The target is the DUF3795 domain-containing protein from Clostridium.

Target sequence: MGVAFKDVNFNELVNKLAPCCLEDEVCSTCTKEKCLIGYGKECIKGCLKNKVTYVENGYGNIPITDTKLYDKDYVITAIADILKRCKSCQENHYDNCIINVLRNCYEISLFGEGQEYQGSTFMYLNGLKSINEEMADKIFAKYSEK

Starting minibinder sequence: SLARLLRYFRFMISQAQEVLHEFHAERHPGDRGLQRRAFARANRLRLASYDELEAARSADEFIAVYRRFYDGARRIFGL

Here is the predicted structure of the unmutated complex.
Amino acid sequence: MGVAFKDVNFNELVNKLAPCCLEDEVCSTCTKEKCLIGYGKECIKGCLKNKVTYVENGYGNIPITDTKLYDKDYVITAIADILKRCKSCQENHYDNCIINVLRNCYEISLFGEGQEYQGSTFMYLNGLKSINEEMADKIFAKYSEK
Amino acid sequence: SLARLLRYFRFMISQAQEVLHEFHAERHPGDRGLQRRAFARANRLRLASYDELEAARSADEFIAVYRRFYDGARRIFGL
């Protein structure tokens, strides 16, 4: 059973985010605010609690110093899912939108830095290709499934 | 085994970056923009270094990757 309001399906966001968590094997003391994935979980919880799709100071609070190596395939899948949903989304592609905050967390994991979304999936992926062609191709392949 | 060396050097690189960031942040207290930009540059170097580690096939190659990362990260952080 999913929880969704407006054009955001929070259940699917969690389903793609949760597998990225490195769990107790890597994180003996989990402080979600200092972890890209944990921060994402807390942002989703806040949105659900307050029934909003934005995160106050969402970009500013991203834990950019997280240097853990996350599973690339899970993160690629998560970005691709976001891109599919952005294609359907008719509202709120602003910086602090939960979708953009999560995408930035994933981008820091894969590319070291957040990336601009330039208004279309094609423009976004083309921009990524100049940074890391292999990774951009993998994201596009996953996005194109179905 | 190569798998153990890969995990070990990934950890060493990650730890080195965190330590260098701490020194850099200490030298630039309150300048979060500067700290963020330097860390982002170091992140790109670190991720490229992880790719090089995956291709490494000898202890000497792992050590060379680590040295290149450390030297580059020091320059990024001004240390």

All structures and binding outcomes described here are computed predictions, and none has been measured.

The first candidate combines the binder mutations S14D and L47A. S14, on helix 1, hydrogen-bonds to the target's T67, while L47, on helix 2, rests against the target's F111. The pair is computed to be strongly unfavorable, so the starting sequence remains the working design. No reliable binding arrangement emerges. Adding a charge beside T67 and shrinking a hydrophobic side chain could each do harm, and this candidate cannot separate them.

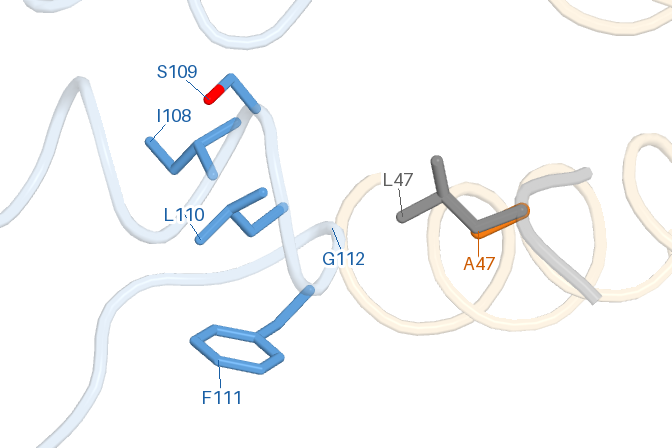
L47A near target residues I108 to G112, with the old side chain in gray, the new one in orange and the target's residues in blue. Only one of the repeated predictions is pictured each time, with dashes for its possible hydrogen bonds; the text goes by what most predictions agree on, which may be fewer bonds.

Q17F places an aromatic ring on helix 1, where the glutamine only grazes the target's T67. The result is a large predicted loss, and the mutation is dropped. The binder can no longer be placed with confidence. The glutamine's faint contact does not explain this, though a rigid, nonpolar ring may fit poorly beside the target's polar loop.

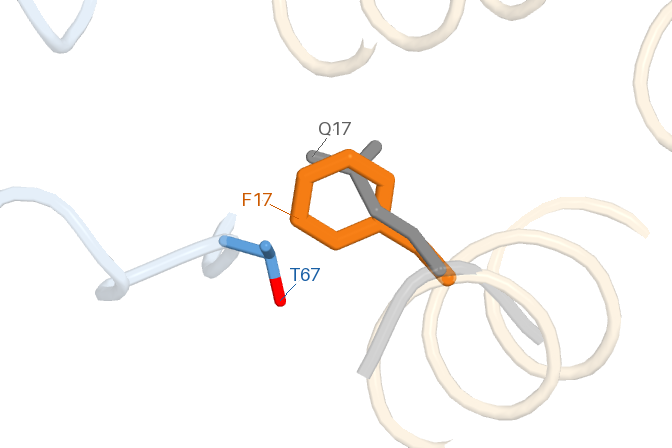
Q17F overlaid on the earlier design's pose, beside target residue T67.

On helix 2, R46 lies against the target's T67 and hydrogen-bonds to its backbone. Changing it through R46Q is predicted to destabilize the complex severely, and the arginine stays. There is no dependable model of the new contacts. Glutamine can also donate hydrogen bonds, but it is shorter and neutral, so the site probably needs arginine's reach or its charged tip.

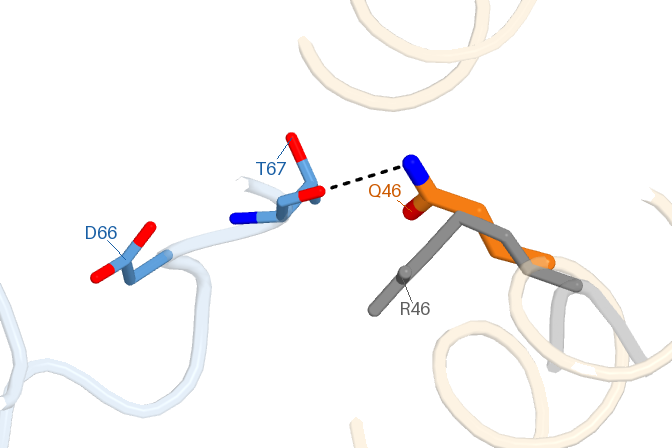
R46Q with target residues D66 and T67.

The next candidate carries S14N alone, exchanging the hydroxyl that bonds to the target's T67 for a larger amide. It is predicted to be highly damaging and is set aside. The bound position becomes uncertain even though the side chain is still polar, which suggests that there is little room between this part of helix 1 and the target loop.

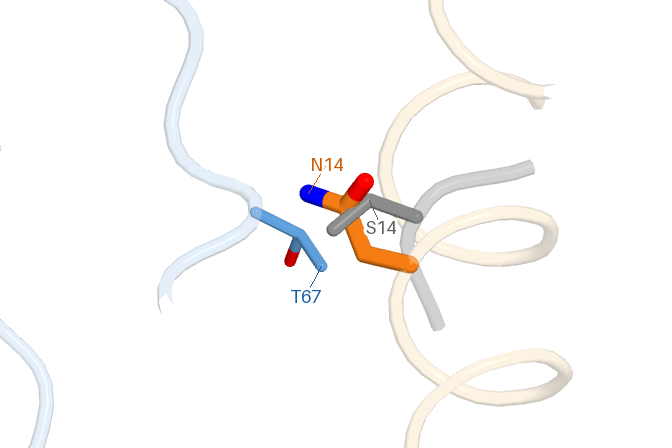
S14N beside target residue T67.

F39H and L47Y together add polarity to helix 2. F39 covers the target's I64, T65 and T67, and L47 meets the target's F111. A large loss is predicted, leaving the working design unchanged. No convincing complex is modelled. Either ring's polar atoms could be costly against a nonpolar surface, and tyrosine also adds bulk, but neither mutation can be blamed individually.

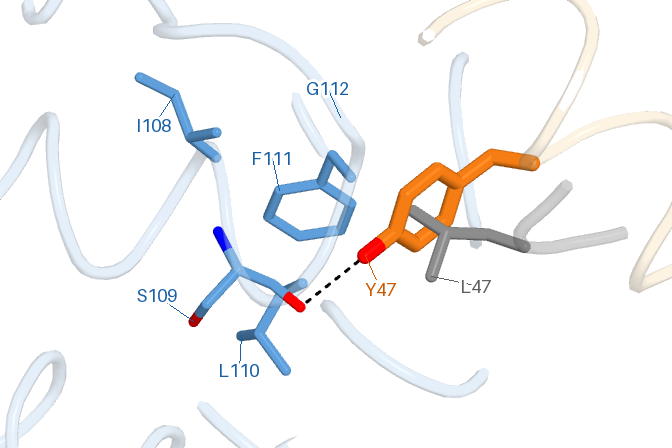
L47Y with target residues I108 to G112.

S14G and L47M revisit the serine that bonds to the target's T67 and the leucine that touches its F111. This combination is predicted to be tolerated, with no clear advantage, and is not carried forward. G14 hydrogen-bonds to T67 through its own backbone, and M47 spreads across the target's L110, F111 and G112. Among other shifts, the binder's R36 gains a bond to the backbone of target I62, while its R46 loses the bond to T67. Small size may matter more than the hydroxyl at position 14, and methionine seems to preserve leucine's hydrophobic role.

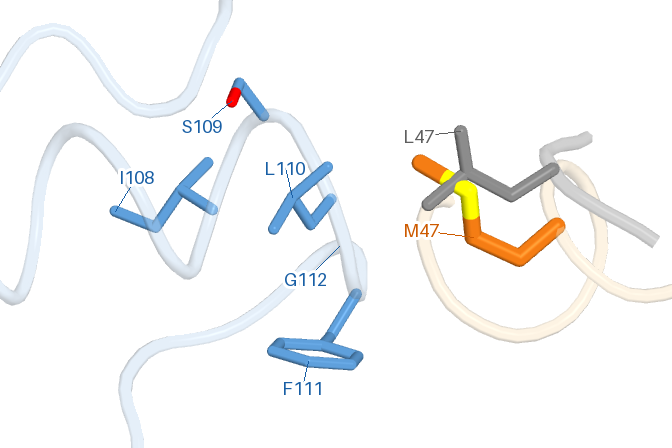
L47M alongside target residues I108 to G112.

L47A now appears by itself, trimming the side chain that meets the target's F111 to a methyl group. The mutation is computed to be very unfavorable, so leucine is retained. The prediction offers no trustworthy pose, and alanine is presumably too short to cover F111. This mutation alone could account for the predicted loss in the first candidate, leaving the effect of S14D unknown.

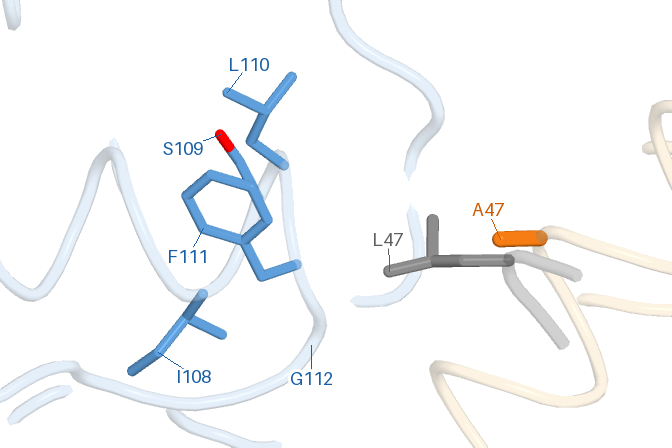
L47A beside target residues I108 to G112.

D51E lengthens the helix 2 side chain that forms a salt bridge with the target's K72. Its predicted effect is neutral, and the working design keeps aspartate. E51 makes only marginal contact with K72. Since the salt bridge fades at no evident cost, its exact geometry probably matters little, although the negative charge could still help.

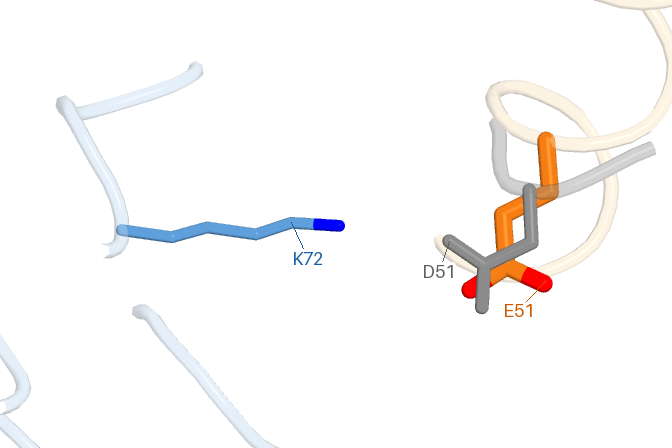
D51E with target residue K72.

Y50K replaces a helix 2 tyrosine that only brushes the target's T67 and L69. It brings a predicted gain and enters the working design. K50 settles against L69, as does the binder's R46, and the binder's R10 gains a hydrogen bond to the L69 backbone. The bond from binder S14 moves to the backbone of T67. Removing a bulky ring that contributed little may let the target loop sit better against both helices.

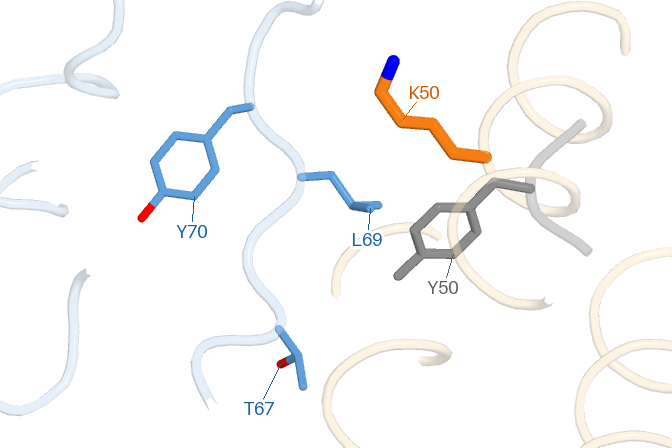
Y50K with target residues T67, L69 and Y70.

With K50 in place, R44E reverses the charge of the helix 2 residue that forms a salt bridge with the target's E113. This is predicted to destabilize the complex greatly and is not adopted. No credible binding mode remains. The likely cause is that attraction to E113 becomes repulsion, although a reversal cannot show what simply removing the charge would cost.

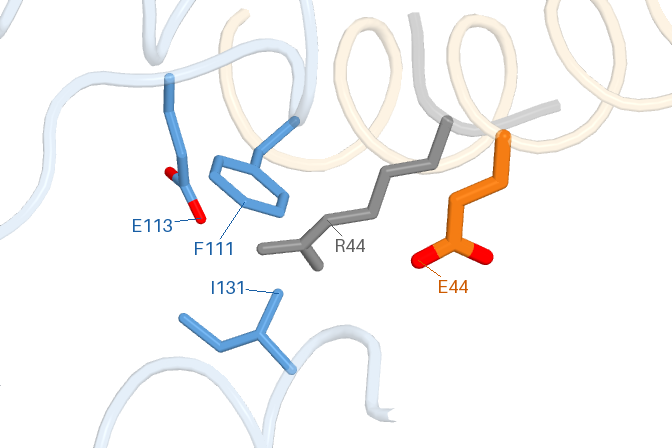
R44E with target residues F111, E113 and I131.

Another candidate pairs R10H with L47K. R10, on helix 1, lies along the target's L69 and bonds to its backbone, while L47 contacts the target's F111. The pair is predicted to be severely damaging, and neither mutation is kept. The new contacts cannot be read with confidence. A charged lysine plausibly suits the hydrophobic contact at F111 poorly, but the shorter histidine may contribute too.

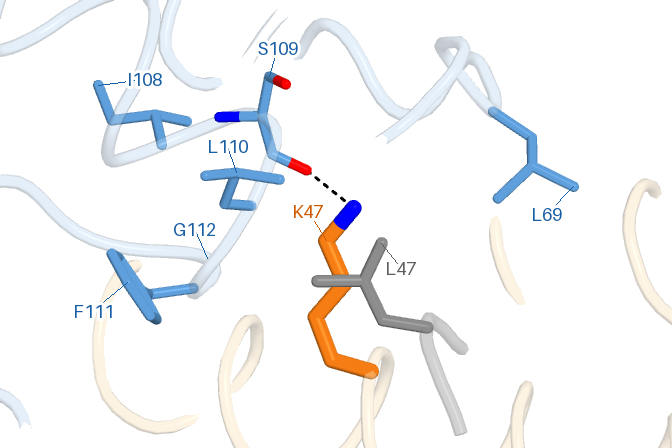
L47K with target residues L69 and I108 to G112.

R10Q and F39H alter the same arginine beside the target's L69, together with the phenylalanine that now rests on the target's T65 and T67. The computed outcome is strongly unfavorable, and the working design stands. Again the binder finds no well-defined position. Both candidates containing F39H fare badly, which casts suspicion on the smaller, more polar ring, but each includes another mutation that could be responsible.

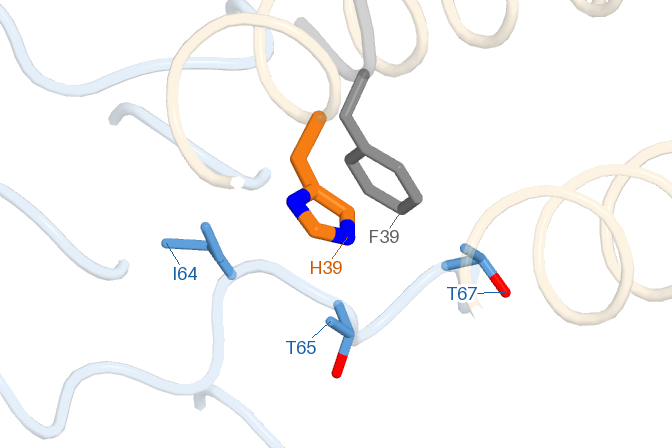
F39H with target residues I64, T65 and T67.

R10Y and E18Q each remove a charge from helix 1. R10 contacts the target's L69 and bonds to its backbone, and E18 hydrogen-bonds to the target's T67. Together they are predicted to be advantageous, and both join Y50K in the working design. Y10 leans on L69 without the backbone bond. Q18 keeps the bond to T67, also rests against it, and reaches the backbone of target T65 with a new hydrogen bond. The binder's S14 adds bonding to T67 as well. An amide can donate hydrogen bonds where a carboxylate cannot, and an aromatic ring suits a leucine neighbor, so either mutation or both could be helping.

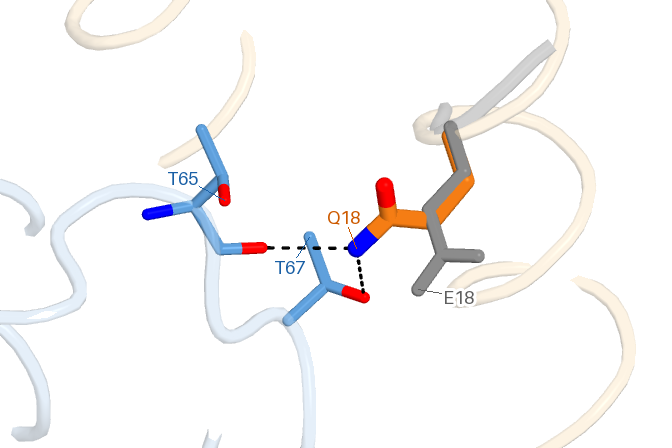
E18Q with target residues T65 and T67.

K50A cuts back the helix 2 lysine that lies against the target's L69. It is predicted to stabilize the complex further, and alanine takes over in the working design. A50 still touches L69, and the binder's Y10 gains a hydrogen bond to the backbone of target T67. Meanwhile, the binder's I13 loses contact with L69, and its S14 gives up the backbone-mediated bonds with T67. The progression from tyrosine to lysine to alanine suggests that reduced bulk, more than positive charge, is what suits this position.

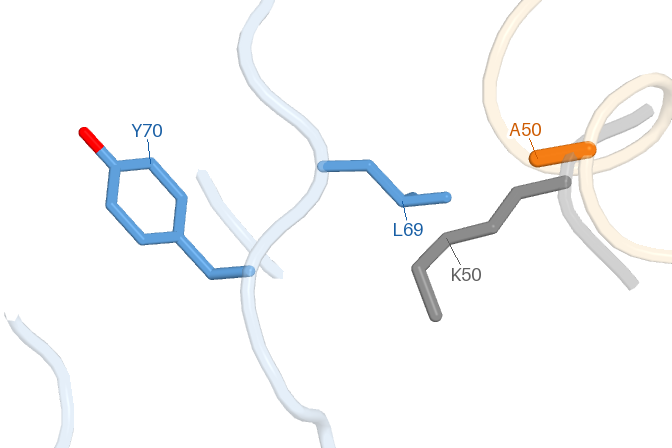
K50A with target residues L69 and Y70.

R46A removes most of the binder side chain that runs along the target's T67 and bonds to its backbone. The predicted loss is large, and arginine is kept. The complex is too uncertain to inspect. Taken with R46Q, this suggests that the position depends on a long hydrogen-bond donor, and that the benefit of trimming position 50 does not extend one helical turn away.

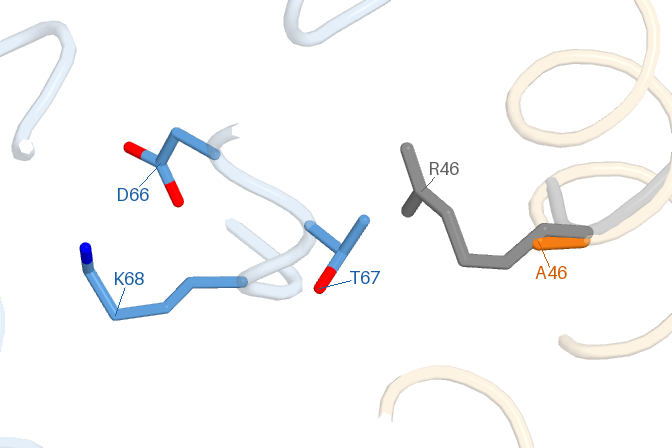
R46A overlaid on the earlier design's pose, with target residues D66, T67 and K68.

N43A removes a helix 2 amide that touches the target's G112 and hydrogen-bonds to its backbone. The mutation is computed to be unfavorable, though less so than R46A, and is left out. A43 still meets G112 but lacks the bond. The binder's S14 and Q17 gain contact with the target's T67, while its Y10 loses the bond there. Glycine leaves its backbone accessible, so a short polar partner probably makes better use of it than a methyl group does.

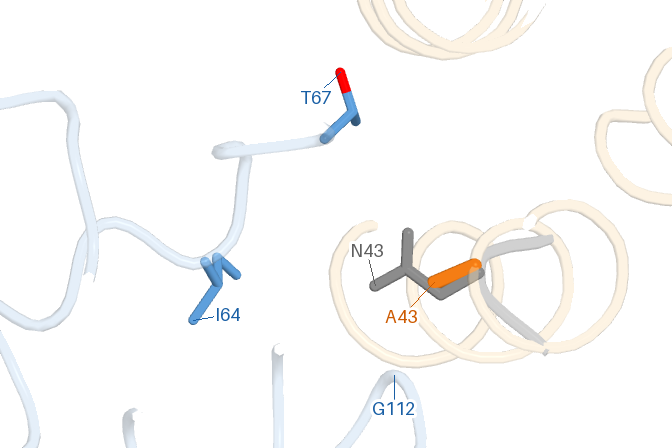
N43A with target residues I64, T67 and G112.

The best design overall is the one reached with K50A. It differs from the start by R10Y, E18Q and Y50A, a large predicted gain in total, and its interface is modelled with confidence.

Final sequence: SLARLLRYFYFMISQAQQVLHEFHAERHPGDRGLQRRAFARANRLRLASADELEAARSADEFIAVYRRFYDGARRIFGL

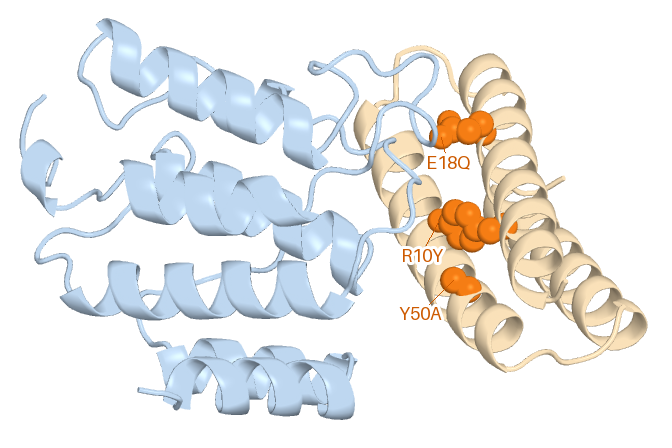
The whole final complex, with the target in pale blue, the binder in pale orange and the side chains that differ from the start as orange spheres.

The predictions favor a binder that engages the target's I64 to L69 loop with hydrogen bonds centered on T67 and nonpolar contacts on either side. On the binder, this means arginine at 46, a very small residue such as serine at 14, and little bulk at 50, where alanine does best of those tried. Tyrosine at 10 and glutamine at 18 are favored as a pair. Phenylalanine at 39 appears worth keeping, though it is never changed alone.

Against the target's F111 to E113, the predictions favor a sizeable aliphatic side chain at binder position 47, either leucine or probably methionine, with asparagine at 43 for the G112 backbone and arginine at 44 opposite E113. Either acidic residue serves at 51, near the target's K72. They argue against a larger side chain at 14, phenylalanine at 17, shortening 43, 46 or 47, and placing a negative charge at 44.